# Mutations in an antibody Fv designed against ferredoxin

The target is a ferredoxin from Actinomycetes: MKVTVDQDKCVSSGQCVLNASEVFDQRDEDGVVVLLESEPGPDQIDNARRAAAACPALAIEIQD

The starting Fv, numbered sequentially along each chain, is: VH: QVQLVQSGAEVKKPGSSVKVSCKASGYTFTYHVINWVRQAPGQGLEWMGWISPYTGTTYYNPKFKGRVTITADKSTSTAYMELSSLRSEDTAVYYCARNGYYNALDYWGQGTTVTVSS VL: DIVMTQSPDSLAVSLGERATINCRSSQSSLSSSSSKLLEWYQQKPGQPPKLLIYKASNRASGVPDRFSGSGSGTDFTLTISSLQAEDVAVYYCFHQYNGLATFGGGTKVEIK

Backbone model:
């Protein structure tokens, strides 16, 4: 699995951190998504998929 | 101004279902997750689950798995929580609450009292 | 499953005195990022809960300076530096992790 983020699309909903805090973070000043791990391990796959599915504006993309 | 307005009080018999609505206004409905939280009389707060109105993605507290269904209607900016197979222990005030900027529950509905009695 | 344990269950404090409420997570694997998803809520009788503190230590808009949050890892504290009459309420910690969420059991604060 490979994960990418589009910070320009991010609406700062925080869903990425809520669902996968080991894969994503938020900038303190504006809440925009930050990618911590672009190739998450097997234990984080479901969390990363849920983060992408929950995130508005489709700021997170998953490639299998 | 952000506002969450819930449906009115319900009295239900055991074994039936209840569906509570939460109408959102004053913000872009699809940008924020809606949580459902309940509170039995004299008890603490209990998280039930959330929905992302953008995609319809839901996630539930395992305690309620199989009995709770959370939905959203983007056209009316309304979220719903349905609890089935009601028991007397489900007597509670049910709240909707919005995830804000850092996932904090920054706005809450007024609460909906559901009473389950035989 | 993560359990959030609050202590004490209830607390009586004189007006103008300090009130301290503790919240502990049962999960030792919570890292430095756990503070980003730790909040405190105030609930007055007959009202919905109100956000006080987010990210463990940040006051929400309109929350007086007498409220402060601290802690990291598994141990968190809410402090009311000078208790006021309007602070009589139940206080809850709240933790979110990997899509799930859990409230602490609550701490009732009363005037002594």
């Amino acid at each position: 699995m490979k994960v990418t983020v589009d910070q320009d699309k991010c609406v700062s909903s925080g869903q990425c951190v809520l669902n996968a805090s080991e894969v994503f973070d938020q900038r303190d000043e504006d809440g925009v998504v930050v990618l911590l791990e672009s190739e998450p391990g097997p234990d984080q796959i479901d969390n990363a998929r849920r983060a992408a599915a929950a995130c508005p504006a489709l700021a997170i993309e998953i490639q299998d | 101004q952000v506002q969450l307005v819930q449906s009115g009080a319900e009295v239900k018999k055991p074994g039936s279902s209840v569906k509570v609505s939460c109408k959102a206004s004053g913000y872009t409905f699809t940008y924020h997750v809606i949580n459902w939280v309940r509170q039995a009389p004299g008890q603490g707060l209990e998280w039930m689950g959330w929905i992302s109105p953008y995609t319809g993605t839901t996630y539930y507290n395992p305690k309620f798995k199989g009995r709770v269904t959370i939905t959203a209607d983007k056209s009316t900016s309304t979220a719903y929580m349905e609890l089935s197979s009601l028991r007397s222990e489900d007597t509670a005030v049910y709240y909707c609450a919005r995830n804000g900027y850092y996932n904090a529950l920054d706005y809450w509905g007024q609460g909906t009292t559901v009473t389950v009695s035989s | 499953d993560i359990v959030m344990t609050q202590s004490p269950d209830s607390l009586a404090v004189s007006l103008g005195e300090r009130a301290t409420i503790n919240c502990r997570s049962s999960q030792s694997s919570l890292s430095s990022s756990s503070s980003k998803l730790l909040e405190w809520y105030q609930q007055k009788p007959g009202q919905p809960p109100k956000l006080l503190i987010y990210k463990a230590s940040n006051r929400a808009s309109g929350v007086p300076d007498r409220f402060s949050g601290s802690g990291s890892g598994t141990d968190f504290t809410l402090t009311i530096s000078s208790l006021q009459a309007e602070d009589v309420a139940v206080y809850y910690c709240f933790h979110q992790y990997n899509g799930l969420a859990t409230f602490g059991g609550g701490t009732k604060v009363e005037i002594k």

All structures and outcomes are computed predictions, not measurements.

1. The first variant carries VL Lys55→Arg in CDR-L2, where the lysine forms a salt bridge with target Asp28. The mutation is expected to enhance affinity, and the variant becomes the template. Arginine pairs with both target Asp25 and Asp28, probably because its broad guanidinium group can span two carboxylates. CDR-L1 also gains hydrogen bonds nearby.

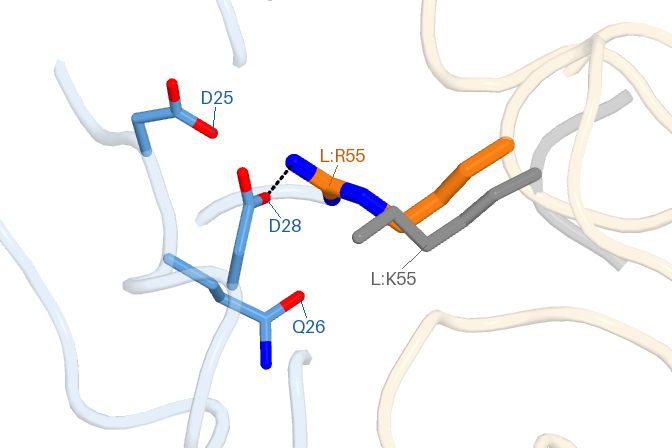
VL Lys55→Arg beside target Asp25, Gln26 and Asp28, with the old side chain gray, the new one orange and target residues blue. The close-ups each come from a single predicted structure, whose polar contacts are dashed; the discussion ignores those that don't recur across predictions.

2. VH Tyr31→His replaces a CDR-H1 ring that rests on target Val11. Affinity is expected to fall, so the template stays. Histidine only grazes target Val11, Ser13 and Pro56, suggesting that the smaller ring covers this surface less well in this template.

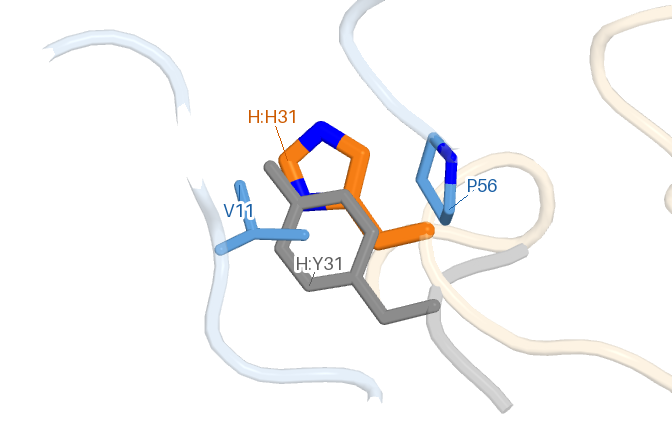
VH Tyr31→His with target Val11 and Pro56.

3. This variant combines VH Tyr54→Asn, VL Ser34→Arg and VL Leu37→Asn. The tyrosine lies against target Pro56, the serine hydrogen-bonds to target Ser21 and Glu22, and the leucine touches target Val17. The set is expected to reduce affinity and is dropped. VH Asn54 bonds to the Pro56 backbone, but neither new VL residue holds a contact, which may outweigh that gain.

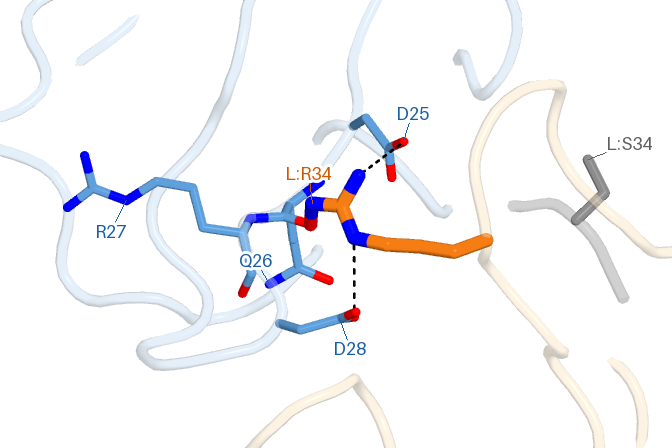
VL Ser34→Arg near target Asp25 to Asp28, with the old binder superimposed on the new pose.

4. VL Leu37→Ile changes the contact with target Val17, while VL Asn98→Asp alters a CDR-L3 residue bonded to target Asn47 and, through its backbone, Arg50. Lower affinity is expected, and neither is kept. Both new residues preserve these contacts and add target Leu18, so their own contacts do not explain the result. Elsewhere, VH Trp50 loses its hold on Leu18.

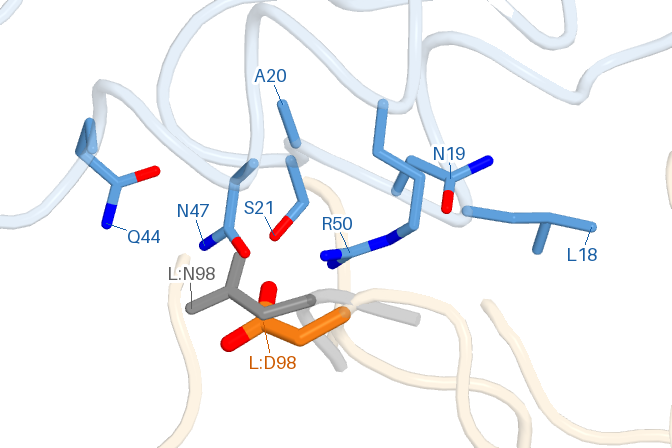
VL Asn98→Asp with target Leu18, Asn19, Asn47 and Arg50.

5. VH Asn99→Phe enlarges a CDR-H3 residue that scarcely reaches target Leu18. It is expected to reduce affinity and is discarded. The ring does meet Leu18, but VL Ser31 and Ser34 lose their hydrogen bonds to the target. Bulk here may shift the docking enough to loosen CDR-L1.

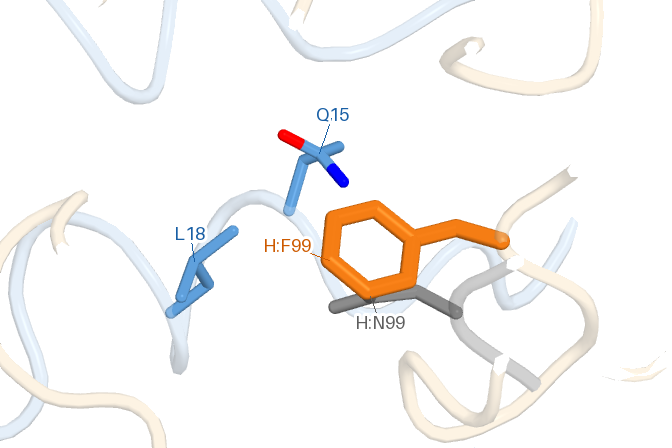
VH Asn99→Phe with target Gln15 and Leu18.

6. VH Tyr59→Gln and VL Tyr97→Ser remove two rings, the first lying against target Arg50 and the second touching and hydrogen-bonding to target Glu22. The pair is expected to reduce affinity sharply, leaving the template in place. Glutamine still meets Arg50, whereas serine appears too short to reach Glu22. Several CDR-L1 contacts also disappear.

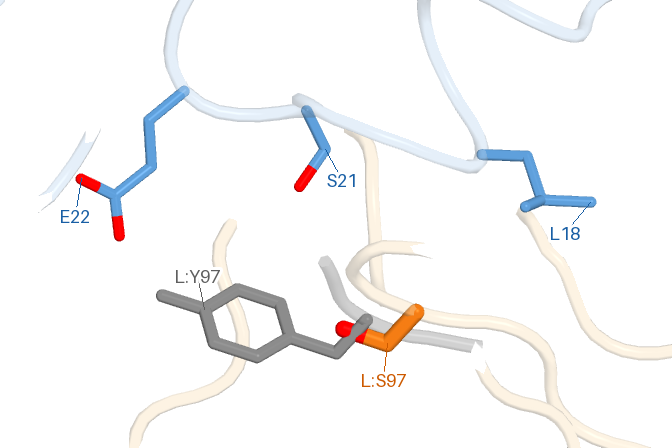
VL Tyr97→Ser with target Leu18, Ser21 and Glu22.

7. VH Tyr59→Gln, at the target Arg50 contact, is now paired with VL Leu37→Ile, at the target Val17 contact. This too is expected to reduce affinity and is not retained. Glutamine keeps Arg50, but the β-branched isoleucine only brushes Val17 and Ser21. The milder loss than in variant 6 hints that VL Tyr97 matters, although the backgrounds differ.

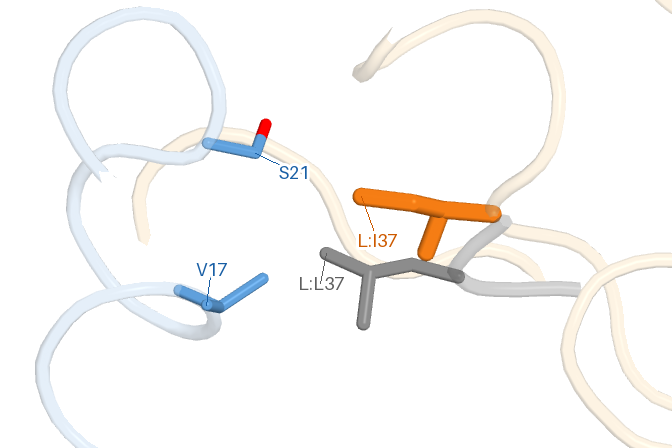
VL Leu37→Ile with target Val17 and Ser21.

8. VH Tyr59→Arg changes the neighbor of target Arg50, and VH Tyr101→Phe alters a residue that touches target Ser12 and bonds through its backbone to target Gln26. Expected affinity is essentially unchanged, and the template stands. Phenylalanine keeps Ser12 but loses the bond. The two arginines stay in contact, their packing perhaps offsetting their repulsion.

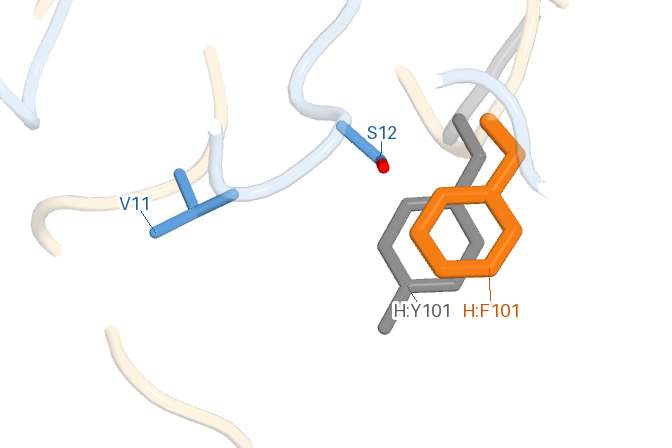
VH Tyr101→Phe with target Val11 and Ser12.

9. The mutations are VH Tyr102→Ala, VL Ser33→Asp and VL Gly99→Pro. The tyrosine bonds to the backbone of target Asp28 and Gly31, the serine adjoins target Asp25 and bonds to the Ser21 and Phe24 backbone, and the glycine shares a backbone hydrogen bond with target Leu18. A large drop in affinity is expected, and all are discarded. No reliable pose emerges, so the cause is uncertain. Proline lacks an amide hydrogen to donate, and aspartate may repel Asp25.

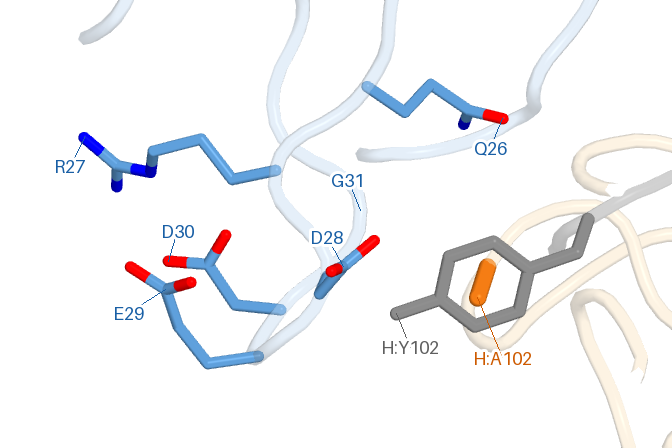
VH Tyr102→Ala with the target segment from Gln26 to Gly31.

10. This variant carries VH Tyr31→Asp, VH Ser52→Ala and VH Tyr102→Asp. The original residues contact, respectively, target Val11; Gln15 and Ala54; and Gln26, Asp28 and Gly31. Affinity is expected to stay about level, so the template is retained. VH Asp31 skims the surface, VH Ala52 keeps only its packing on Ala54, and VH Asp102 disengages. New contacts elsewhere may compensate, and VH Tyr102 seems less essential than its contacts imply.

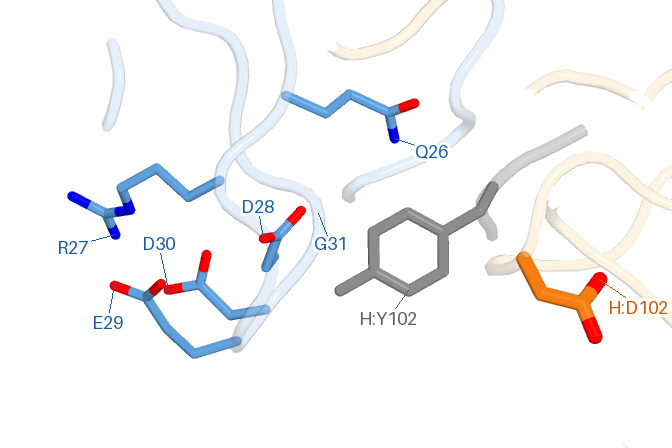
VH Tyr102→Asp with the target segment from Gln26 to Gly31.

11. VH Val33→Leu, VH Thr57→Tyr and VH Asn103→Ala are introduced together. The valine touches target Gln15 and Leu18, the threonine meets target Ala54 and the Ala53 backbone, and the asparagine touches target Gly14 and Leu18, bonding to the Gly14 backbone. The combination is expected to enhance affinity and becomes the template. Leucine and alanine keep their predecessors' packing partners, tyrosine lies against Arg50 and Ala53, and VH Tyr59 gains a hydrogen bond to Arg50. Better nonpolar coverage of both target helices is plausible, but no single mutation can be credited.

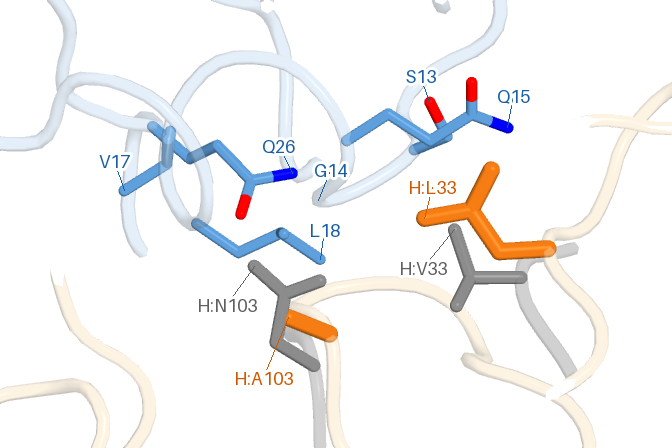
VH Asn103→Ala and VH Val33→Leu with target Gly14, Gln15 and Leu18.

12. VH Tyr31→His returns alongside VH Tyr54→Gly. The first tyrosine touches target Val11 and bonds through its backbone to Gln15, while the second covers target Pro56 and Ala57. Higher affinity is expected, and both mutations enter the template. Histidine now rests on Val11 with a backbone bond to target Ser12. Glycine hardly touches Pro56, but VH Thr55 takes up that contact. Since histidine was unfavorable in variant 2, the gain may depend on the room glycine creates or on the revised template.

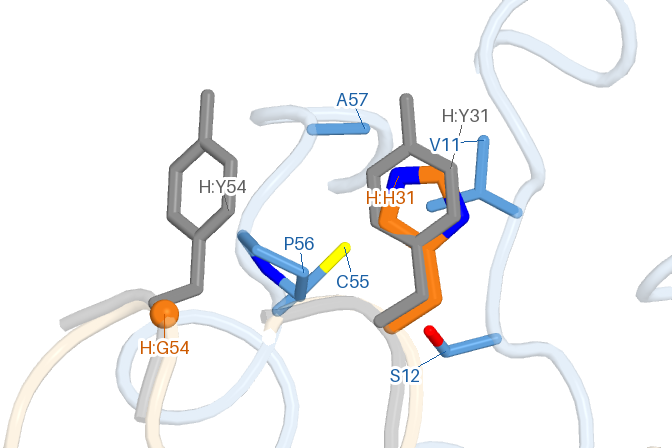
VH Tyr31→His and VH Tyr54→Gly with target Val11, Ser12, Pro56 and Ala57.

13. VH Leu33→Asp, VL Arg55→Gln and VL Tyr97→Pro replace residues that engage, respectively, target Gln15 and Leu18; Asp25, Gln26 and Asp28; and Glu22. The variant is expected to reduce affinity greatly and is dropped. Aspartate bonds to Gln15 but leaves Leu18, glutamine forfeits both salt bridges, and proline loses Glu22. Any of these losses could contribute.

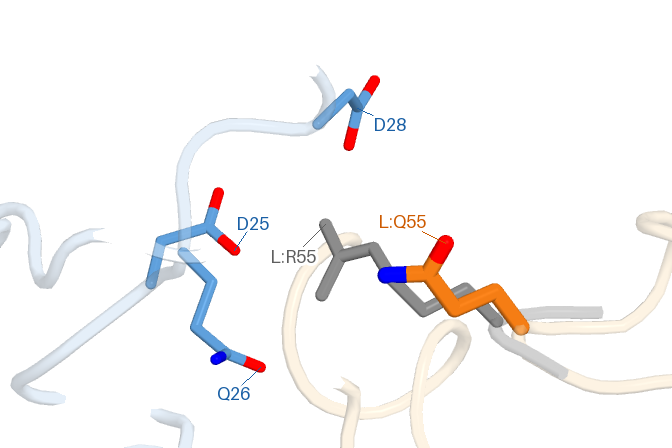
VL Arg55→Gln with target Asp25, Gln26 and Asp28.

14. VL Ser34→Pro replaces a CDR-L1 residue hydrogen-bonded to target Ser21 and Glu22. No appreciable change in affinity is expected, and the template stays. Proline makes no lasting contact, suggesting that these bonds add little, perhaps because water replaces them readily.

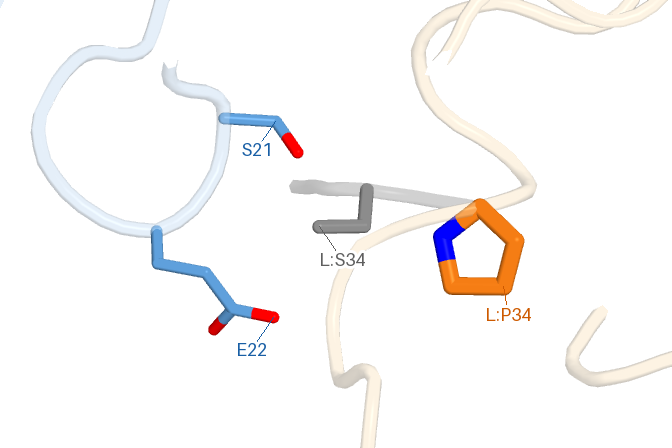
VL Ser34→Pro with target Ser21 and Glu22.

15. VH Tyr59→Arg, VH Asn99→Tyr and VL Leu37→Lys alter a residue bonded to target Arg50, one just reaching target Leu18, and one covering target Val17 and Leu18. Much lower affinity is expected, and none is kept. Arginine sits beside a like charge, and lysine retains only Val17. Tyrosine meets Leu18 while VH Leu33 loses it, consistent with crowding. As variant 8 tolerates the arginine, the other two may matter more.

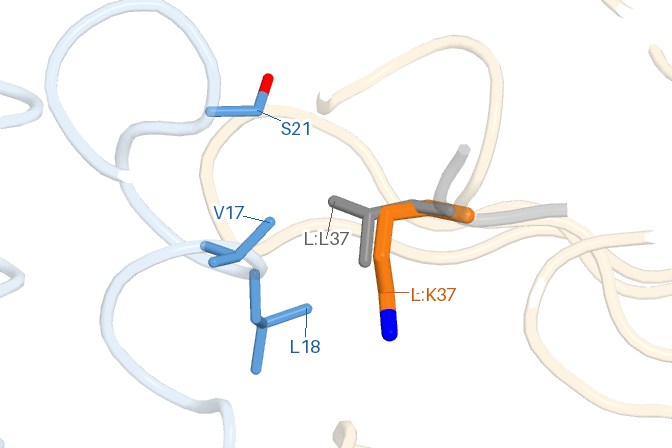
VL Leu37→Lys with target Val17, Leu18 and Ser21.

The best design is variant 12, with a confidently modelled interface and much higher expected affinity than the start. It carries VL Lys55→Arg and VH Tyr31→His, Val33→Leu, Tyr54→Gly, Thr57→Tyr and Asn103→Ala.

Its sequence is: VH: QVQLVQSGAEVKKPGSSVKVSCKASGYTFTHHLINWVRQAPGQGLEWMGWISPGTGYTYYNPKFKGRVTITADKSTSTAYMELSSLRSEDTAVYYCARNGYYAALDYWGQGTTVTVSS VL: DIVMTQSPDSLAVSLGERATINCRSSQSSLSSSSSKLLEWYQQKPGQPPKLLIYRASNRASGVPDRFSGSGSGTDFTLTISSLQAEDVAVYYCFHQYNGLATFGGGTKVEIK

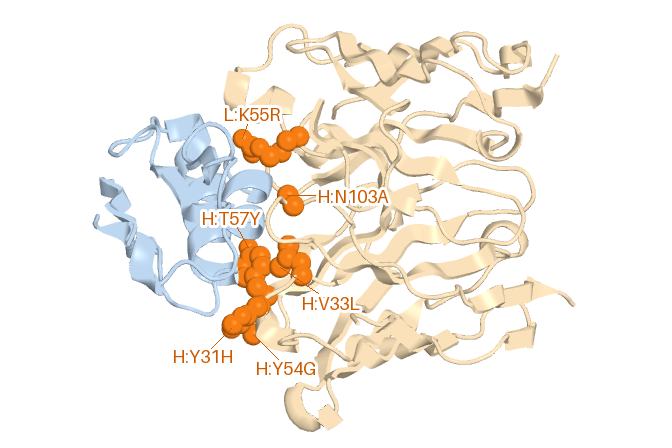
The final complex, with the target pale blue, the binder pale orange and side chains that differ from the start as orange spheres.

Against this ferredoxin, the predictions favor nonpolar coverage of the helix bearing Gly14, Gln15, Val17 and Leu18, supplied by VH Leu33, Trp50 and Ala103 and VL Leu37, with VL Asn98 and Gly99 bonding to the Leu18 backbone. The target's acidic patch favors arginine at VL 55 for Asp25 and Asp28, the only gain isolated to one mutation, and apparently tyrosine at VL 97 for Glu22. Tyrosines at VH 57 and 59 suit the helix bearing Arg50. Histidine at VH 31 is favored only in the later template, together with glycine at VH 54, while VL 34 and VH 102 appear more tolerant.

The predictions disfavor an aromatic ring at VH 99. On evidence from combined mutations, they also argue against replacing VL Leu37 or Tyr97, removing the charge at VL 55, glutamine at VH 59, aspartate at VH 33 or VL 33, and proline at VL 99.